User: What are we working with? Give me the two sequences first, then the site.

Advisor: The target is an acyl carrier protein from Pseudomonadota, and the binder is a nanobody of 126 residues. Both are numbered sequentially along the chain shown, not by an antibody scheme.

Target sequence: MKAEQSEVVKIIHDANTQIDFDKLSPEIYLRDIGADSLDMMTILLGLQDKYGIEIPDEAVEKLNSVAAICDFINNT

Starting binder sequence: QVQLVESGGGLVQAGGSLRLSCAASGRTFSLKAMGWFRQAQGKEREFVATIRWSDGSTYYTNSVKGRFTISRDDATNTVYLQMNSLKPEDTAIYYCAAARGSNLLDLLRVDYYDYWGQGTQVTVSS

Structure prediction before any mutation:
Amino acid sequence: MKAEQSEVVKIIHDANTQIDFDKLSPEIYLRDIGADSLDMMTILLGLQDKYGIEIPDEAVEKLNSVAAICDFINNT
Amino acid sequence: QVQLVESGGGLVQAGGSLRLSCAASGRTFSLKAMGWFRQAQGKEREFVATIRWSDGSTYYTNSVKGRFTISRDDATNTVYLQMNSLKPEDTAIYYCAAARGSNLLDLLRVDYYDYWGQGTQVTVSS
């Protein structure tokens, strides 16, 4: 199962976050552009549902960017 | 085979406080987390707060952070929700829920919780 960055961006958009999408790039930390803790949990829960994966608690804090999220999904 | 009983709801003026309690009985040793959800009229049931048994960690929806505190009494398998600085938008039926698992992200999901109370009405007037 492979995740593309555009699919991950759509999930972030659908999470109704307060992030500045004009500043979004694959490497930027989502918290640096406005995501709060619940935003991140909501995004990651959406990824679990989309890709049928389970994100372990220790991975949650590391999944801070679109690139990191894609890498995690594609190496699971 | 787990029953959850909520108490402490009622009518309160904006700016006031309420303390909800939820007592679990039955085969409670299987429980790994307990939390609170709420449902306002015409809306979906939404996450409010949860506490995990393994490490005591607590998680809150953003609209209640700094105002609500979840806590537990391990000896009685009871959780509390202290609700301070209440606002009219906090008006809802509050449901206690308990889960046999404790995966962090799944604790936000309504369908992850195995057991539910009947709910207690909280009404905040202006």

The site on the target mixes greasy helix residues (L38, M41, L44, L45, V60) with acids (D36, D49, E54, D57, E61). The binder meets it mostly with CDR3. Its L105 packs on target M41, L44, L45, Q48, I55 and V60, L108 on L38 and M41, and L104 on M41, while the backbone of L104 hydrogen-bonds to D57. N103 hydrogen-bonds to E54; R109 packs on L45 and forms a salt bridge with D49. From CDR2, R52 forms a salt bridge with D57, and framework N62 hydrogen-bonds to D36 and packs on L38.

Structures and outcomes alike are computed: every change in binding here is a prediction, not a measurement.

User: Take N103→D/L105→K/R109→S, all in CDR3. How does that variant fare?

Advisor: It is strongly disfavored by the calculation, which finds no dependable placement for it, so the starting design stays the best design so far. L105 has the broadest greasy contact in the interface, and a charged lysine probably suits those surroundings poorly. The three mutations are not separated.

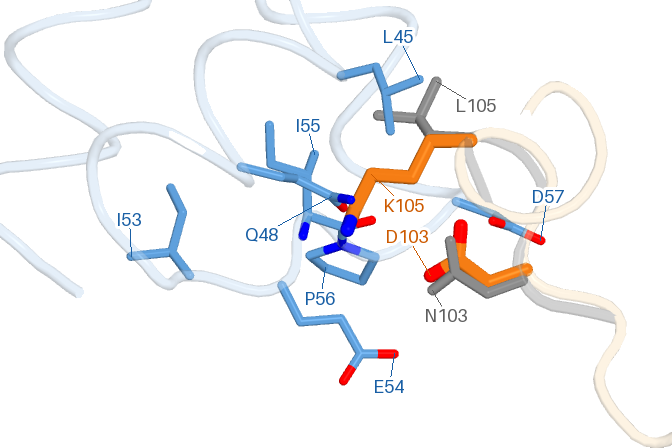
Close-up of N103→D and L105→K laid onto the earlier design's pose, old side chains gray, new ones orange, and target residues including L45, Q48, E54 and D57 blue. The close-ups each come from a single predicted structure, whose polar contacts are dashed; only those that persist from model to model count as bonds in the text.

User: And D106→Y/L108→M?

Advisor: Computed binding goes down by a large margin, and the starting design is kept. D106 makes only slight contact with target L45 and Q48, while L108 packs on L38 and M41. Both new side chains could pack on greasy neighbors, so the contacts don't explain the drop.

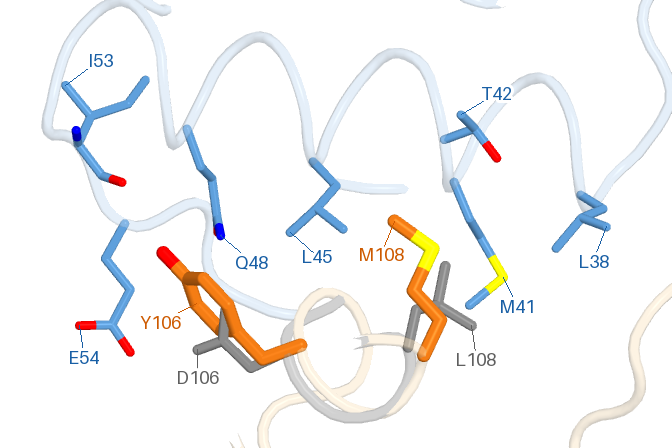
Close-up of D106→Y and L108→M laid onto the earlier design's pose, near target L38, M41, L45 and Q48.

User: What about Y59→W/L104→R/D106→Y, which pairs a CDR2 mutation with two in CDR3?

Advisor: Predicted affinity increases, and this variant becomes the best design so far, carrying all three mutations forward. R104 keeps the packing on target M41 and the backbone hydrogen bond to D57, and adds salt bridges with D57 and E61. Y106 packs on L45 and hydrogen-bonds to Q48; W59 now packs on M41. N103 shifts to hydrogen-bond to the backbone of I55 and pack on D57, while R109 loses its salt bridge with D49. A positive side chain between two acids is a likely contributor, though the three mutations arrive together.

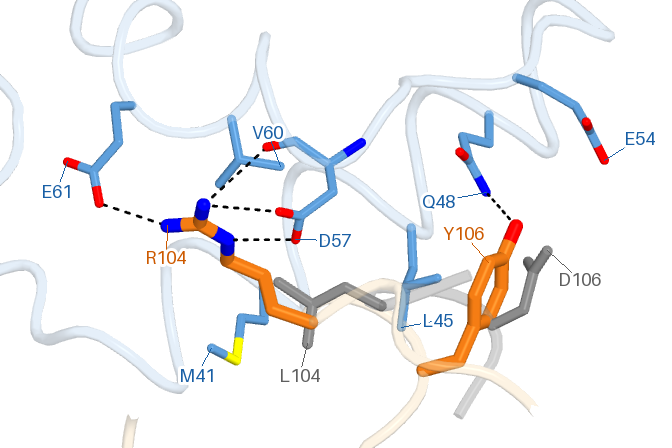
Close-up of L104→R and D106→Y, with target M41, L45, Q48, D57 and E61 among the residues drawn.

User: Now L108→S/R109→I.

Advisor: This one scores far below the best design so far, which stays as it was. L108 packs on target L38 and M41, and R109 on L45. Serine is probably too small and polar to replace leucine's packing, but the share of each mutation is unknown.

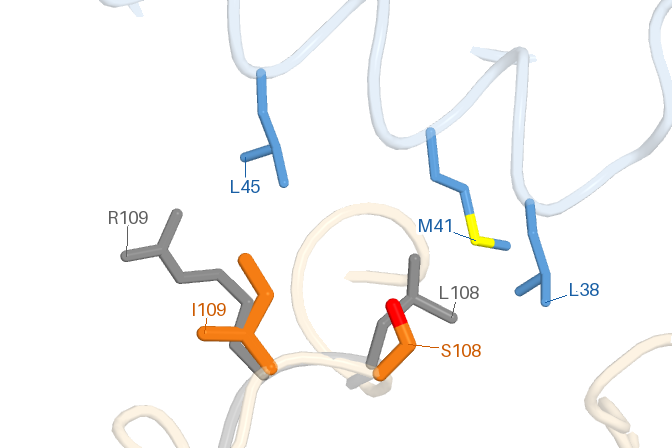
Close-up of L108→S and R109→I laid onto the earlier design's pose, with target L38, M41 and L45.

User: W53→L/N103→L/R104→L puts in three leucines. What happens?

Advisor: Predicted binding is greatly reduced, and none of the three is kept. W53, in CDR2, has no steady contact with the target. N103 and R104 do: the first hydrogen-bonds to the backbone of I55, the second forms salt bridges with D57 and E61. Leucine can do neither, which may be the cause. Still, the starting design has L104 and keeps a confident pose, so R104→L alone may not account for the whole loss.

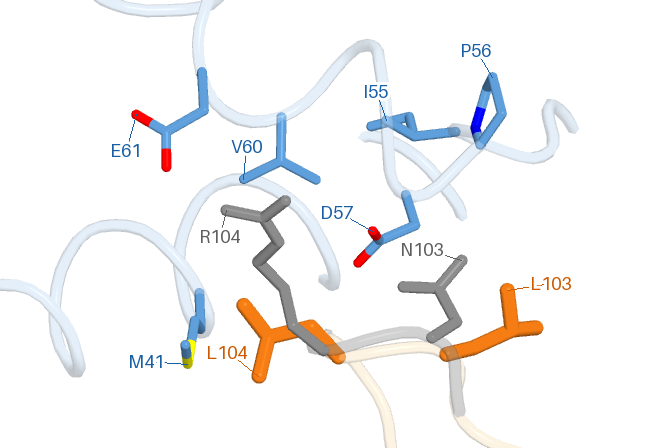
Close-up of N103→L and R104→L laid onto the earlier design's pose, with target M41, I55, D57 and E61 among the residues drawn.

User: And W53→I/G101→K?

Advisor: It is strongly favored by the calculation and becomes the best design so far, so I53 and K101 are carried forward. Neither position steadily touches the target before or after. Elsewhere, L108 gains packing on S37 and W59 loses its packing on M41. Those small shifts don't explain so large a gain, nor show which mutation matters.

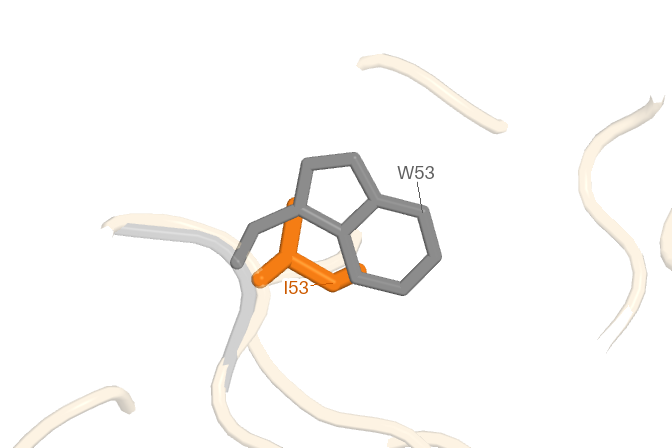
Close-up of W53→I, with no target residue near enough to be drawn.

User: Next, R52→Y/Y112→V.

Advisor: Computed binding goes down sharply; the best design so far is unchanged. R52 forms a salt bridge with target D57, and Y112, in CDR3, packs on L45. Tyrosine has no positive charge to offer D57, a plausible reason for the fall, though valine's smaller surface at 112 may also count.

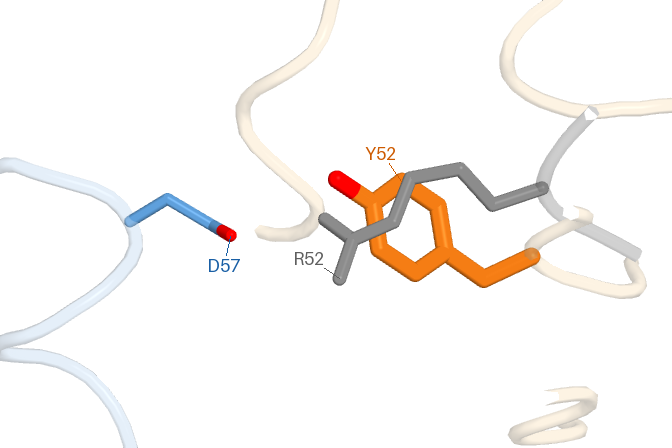
Close-up of R52→Y beside target D57.

User: How about N103→D/R104→K/L105→M? Those look like milder swaps.

Advisor: Even so, the variant scores far below the best design so far and is dropped. N103 packs on target D57, R104 forms salt bridges with D57 and E61, and L105 packs on M41, L44, L45 and Q48. Lysine keeps the positive charge and methionine stays greasy, so the suspect may be D103, which sets a negative charge beside D57. That is only an inference from a triple change.

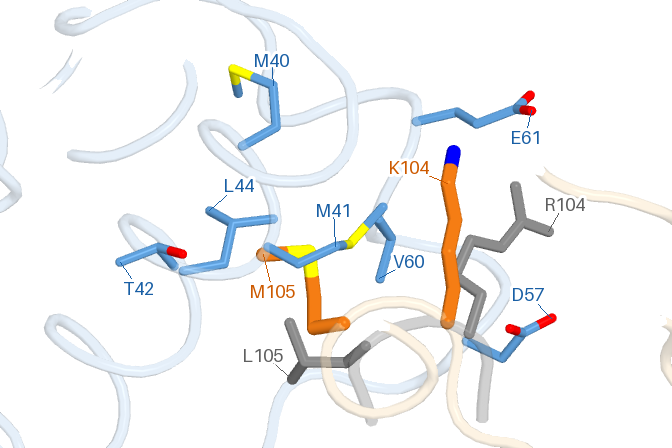
Close-up of R104→K and L105→M laid onto the earlier design's pose, with target M41, L44, D57 and E61 among the residues drawn.

User: L31→T/N103→G/R104→L reaches into CDR1 as well. The result?

Advisor: Predicted affinity decreases by a wide margin, and the mutations are discarded. L31 has no steady target contact. N103 and R104 supply the hydrogen bond to the backbone of I55 and the salt bridges with D57 and E61. Neither glycine nor leucine has a polar side chain to replace them, which probably hurts.

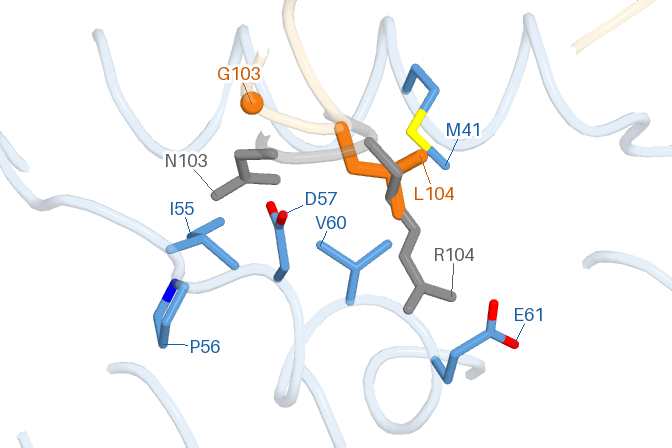
Close-up of N103→G and R104→L, with target M41, I55, D57 and E61 among the residues drawn.

User: What does R52→K/R104→M/L108→I do?

Advisor: It is heavily disfavored by the calculation, leaving the best design so far in place. R52 and R104 both form salt bridges with target D57, R104 also with E61, and L108 packs on S37 and L38. Uncharged methionine cannot form those salt bridges, a likely cost. K52 keeps its charge and I108 its greasiness, so their effects are harder to judge.

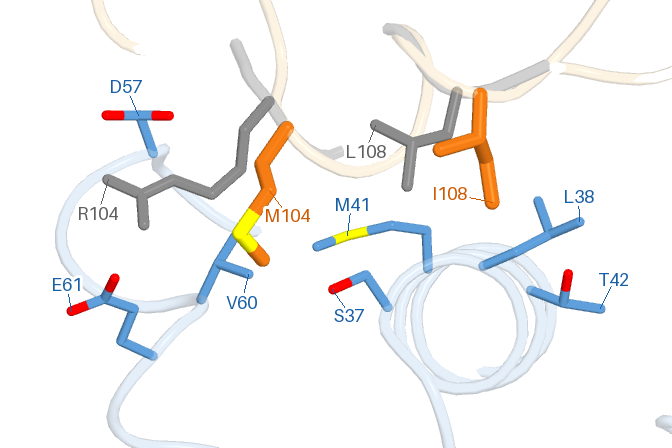
Close-up of R104→M and L108→I laid onto the earlier design's pose, with target S37, L38, D57 and E61 among the residues drawn.

User: And L108→Q/Y112→K?

Advisor: Predicted binding is much reduced, and neither mutation is kept. L108 packs on target S37 and L38, Y112 on L45. Both replacements put polar or charged groups where the contacts are largely greasy, which probably costs packing.

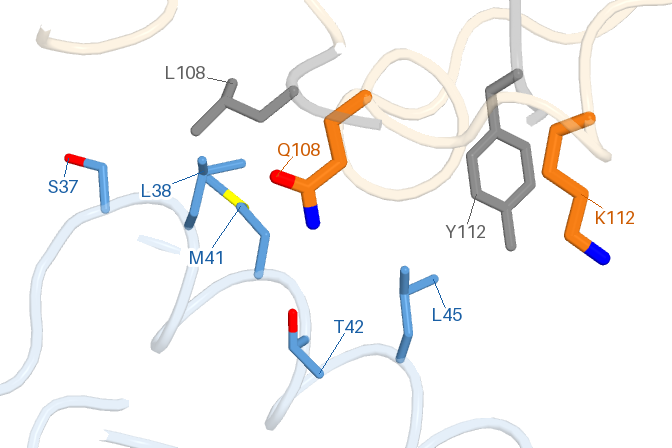
Close-up of L108→Q and Y112→K, with target S37, L38 and L45 among the residues drawn.

User: Try I53→L/N103→S/Y112→F.

Advisor: The variant falls far below the best design so far, which stands. I53 lacks steady target contact, and Y112 packs on L45, something phenylalanine could in principle still do. N103 hydrogen-bonds to the backbone of I55 and packs on D57; serine is polar but smaller, so it may not cover both roles.

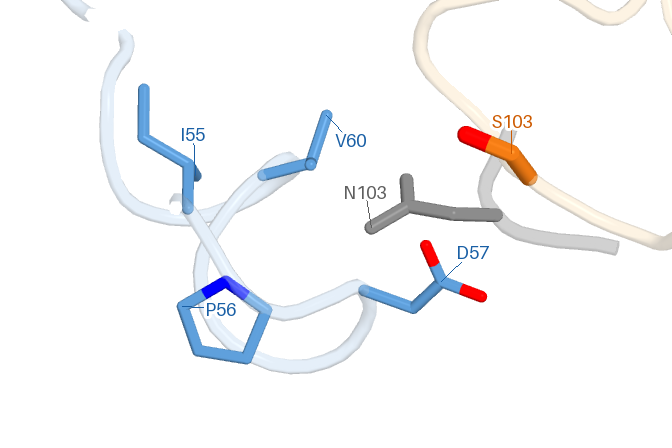
Close-up of N103→S, with target I55, P56, D57 and V60.

User: Y106→R/Y112→F?

Advisor: Computed binding drops steeply, and both tyrosines stay. Y106 packs on target L45 and hydrogen-bonds to Q48, while Y112 packs on L45 too. Arginine gives up the aromatic ring and brings a charge next to a leucine, one possible reason.

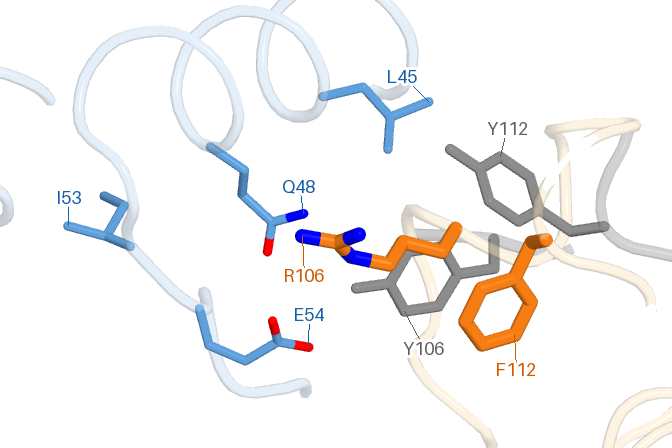
Close-up of Y106→R and Y112→F, with target L45, Q48, I53 and E54.

User: What of R104→Y/Y112→I?

Advisor: It is disfavored by a large margin, so R104 and Y112 remain. R104 packs on target M41, V60 and E61 and forms salt bridges with D57 and E61. Tyrosine could pack but carries no positive charge for the acids, which may be what costs it. The loss of the ring at 112 is not tested separately.

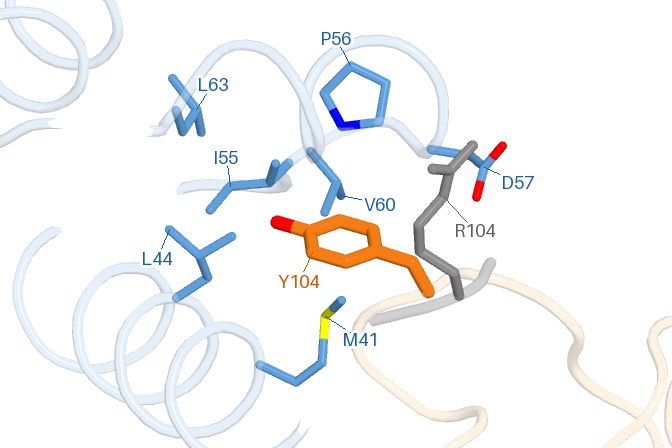
Close-up of R104→Y laid onto the earlier design's pose, with target M41, D57 and V60 among the residues drawn.

User: N103→R/Y106→K adds two positive charges near an acidic target. Does that help?

Advisor: No; predicted binding is far worse, and the best design so far is retained. N103 sits against D57 and hydrogen-bonds to the backbone of I55, and Y106 packs on L45 and hydrogen-bonds to Q48. Extra charge evidently isn't enough in this model. Arginine is much bulkier than asparagine and may not fit that spot.

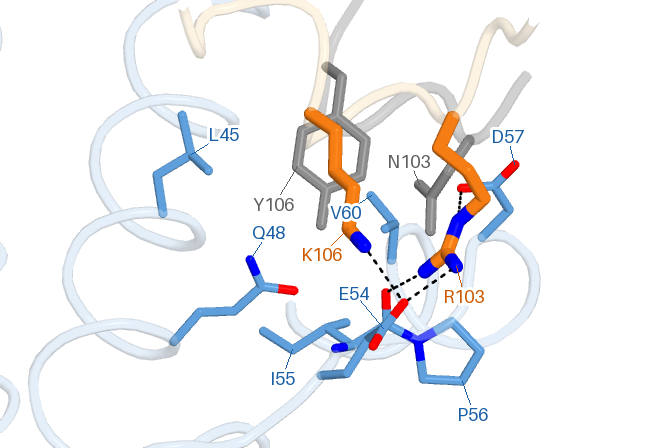
Close-up of N103→R and Y106→K, with target L45, Q48, I55 and D57 among the residues drawn.

User: And A99→S/R109→K?

Advisor: Predicted binding is improved, and the variant becomes the best design so far with both mutations carried forward. Position 99 has no steady target contact before or after. K109 keeps R109's packing on L45 and adds a hydrogen bond to T42, which may account for the gain, though A99→S is not ruled out.

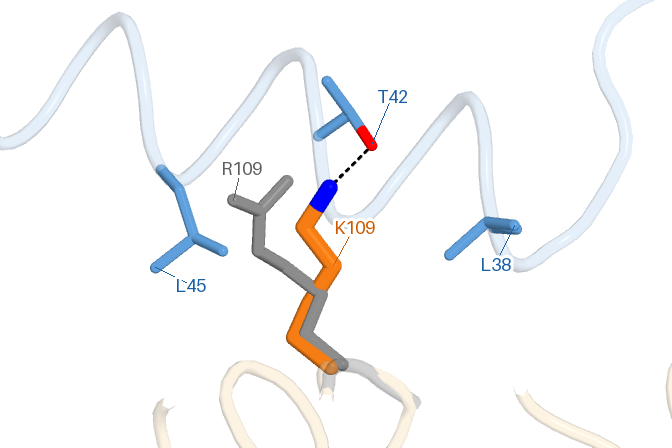
Close-up of R109→K, with target L38, T42 and L45.

User: Then N103→M/K109→R?

Advisor: It scores far below the best design so far, so N103 and K109 stay. K109→R restores a residue that earlier best designs carry, so N103→M is the likelier culprit: methionine cannot make the side-chain hydrogen bond to the backbone of I55.

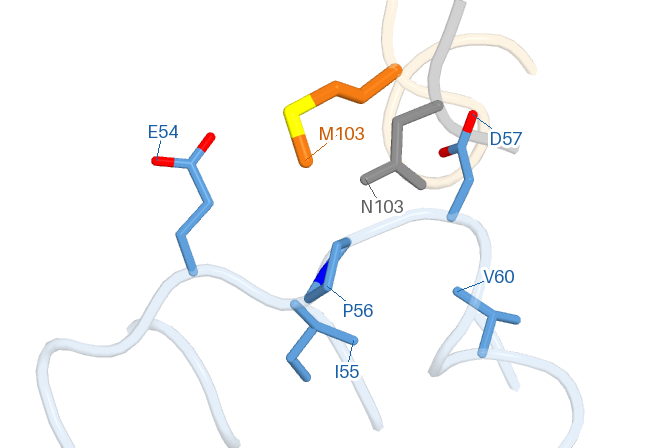
Close-up of N103→M, with target E54, I55, P56, D57 and V60.

User: So which design comes out on top?

Advisor: The one with A99→S/R109→K, built on the earlier gains. It is predicted to be far better than the start, with a confident modelled interface. Against the start it carries W53→I, Y59→W, A99→S, G101→K, L104→R, D106→Y and R109→K.

Final binder sequence: QVQLVESGGGLVQAGGSLRLSCAASGRTFSLKAMGWFRQAQGKEREFVATIRISDGSTWYTNSVKGRFTISRDDATNTVYLQMNSLKPEDTAIYYCAASRKSNRLYLLKVDYYDYWGQGTQVTVSS

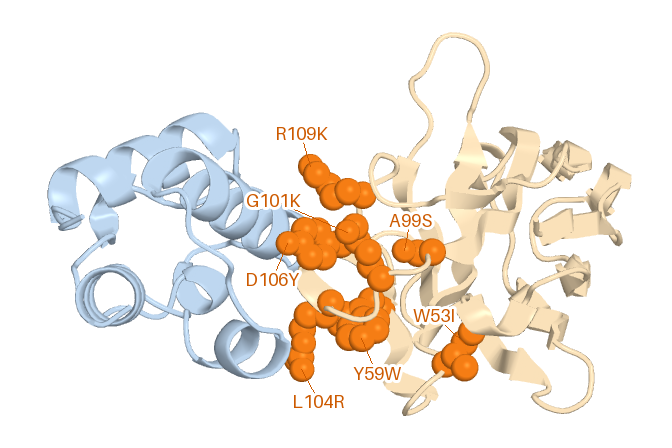
The whole final complex, target pale blue and binder pale orange, with the side chains that differ from the start as orange spheres.

User: What does this target want from a binder, then?

Advisor: The predictions favor a CDR3 that combines greasy packing with well-placed polar groups. Leucines at 105 and 108 cover M41, L44, L45 and Q48, and S37 and L38, respectively; every replacement tried there, even methionine or isoleucine, sits in a losing variant. Tyrosines at 106 and 112 pack on L45, and Y106 also reaches Q48. For the acids, arginine is favored at 52, facing D57, and at 104, facing D57 and E61; lysine appears at each only in losing company. Asparagine at 103 looks the least replaceable: aspartate, leucine, glycine, serine, arginine and methionine all appear in variants that fail. At 109, a long, positive side chain that packs on L45 is favored, with lysine perhaps ahead of arginine.

What to avoid is a charge in place of L105, a small or polar residue at 108, and the loss of positive charge at 104. Every variant joins at least two mutations, so these are leanings rather than isolated effects. The large gain with I53 and K101, neither touching the target, is a reminder that contacts don't explain everything.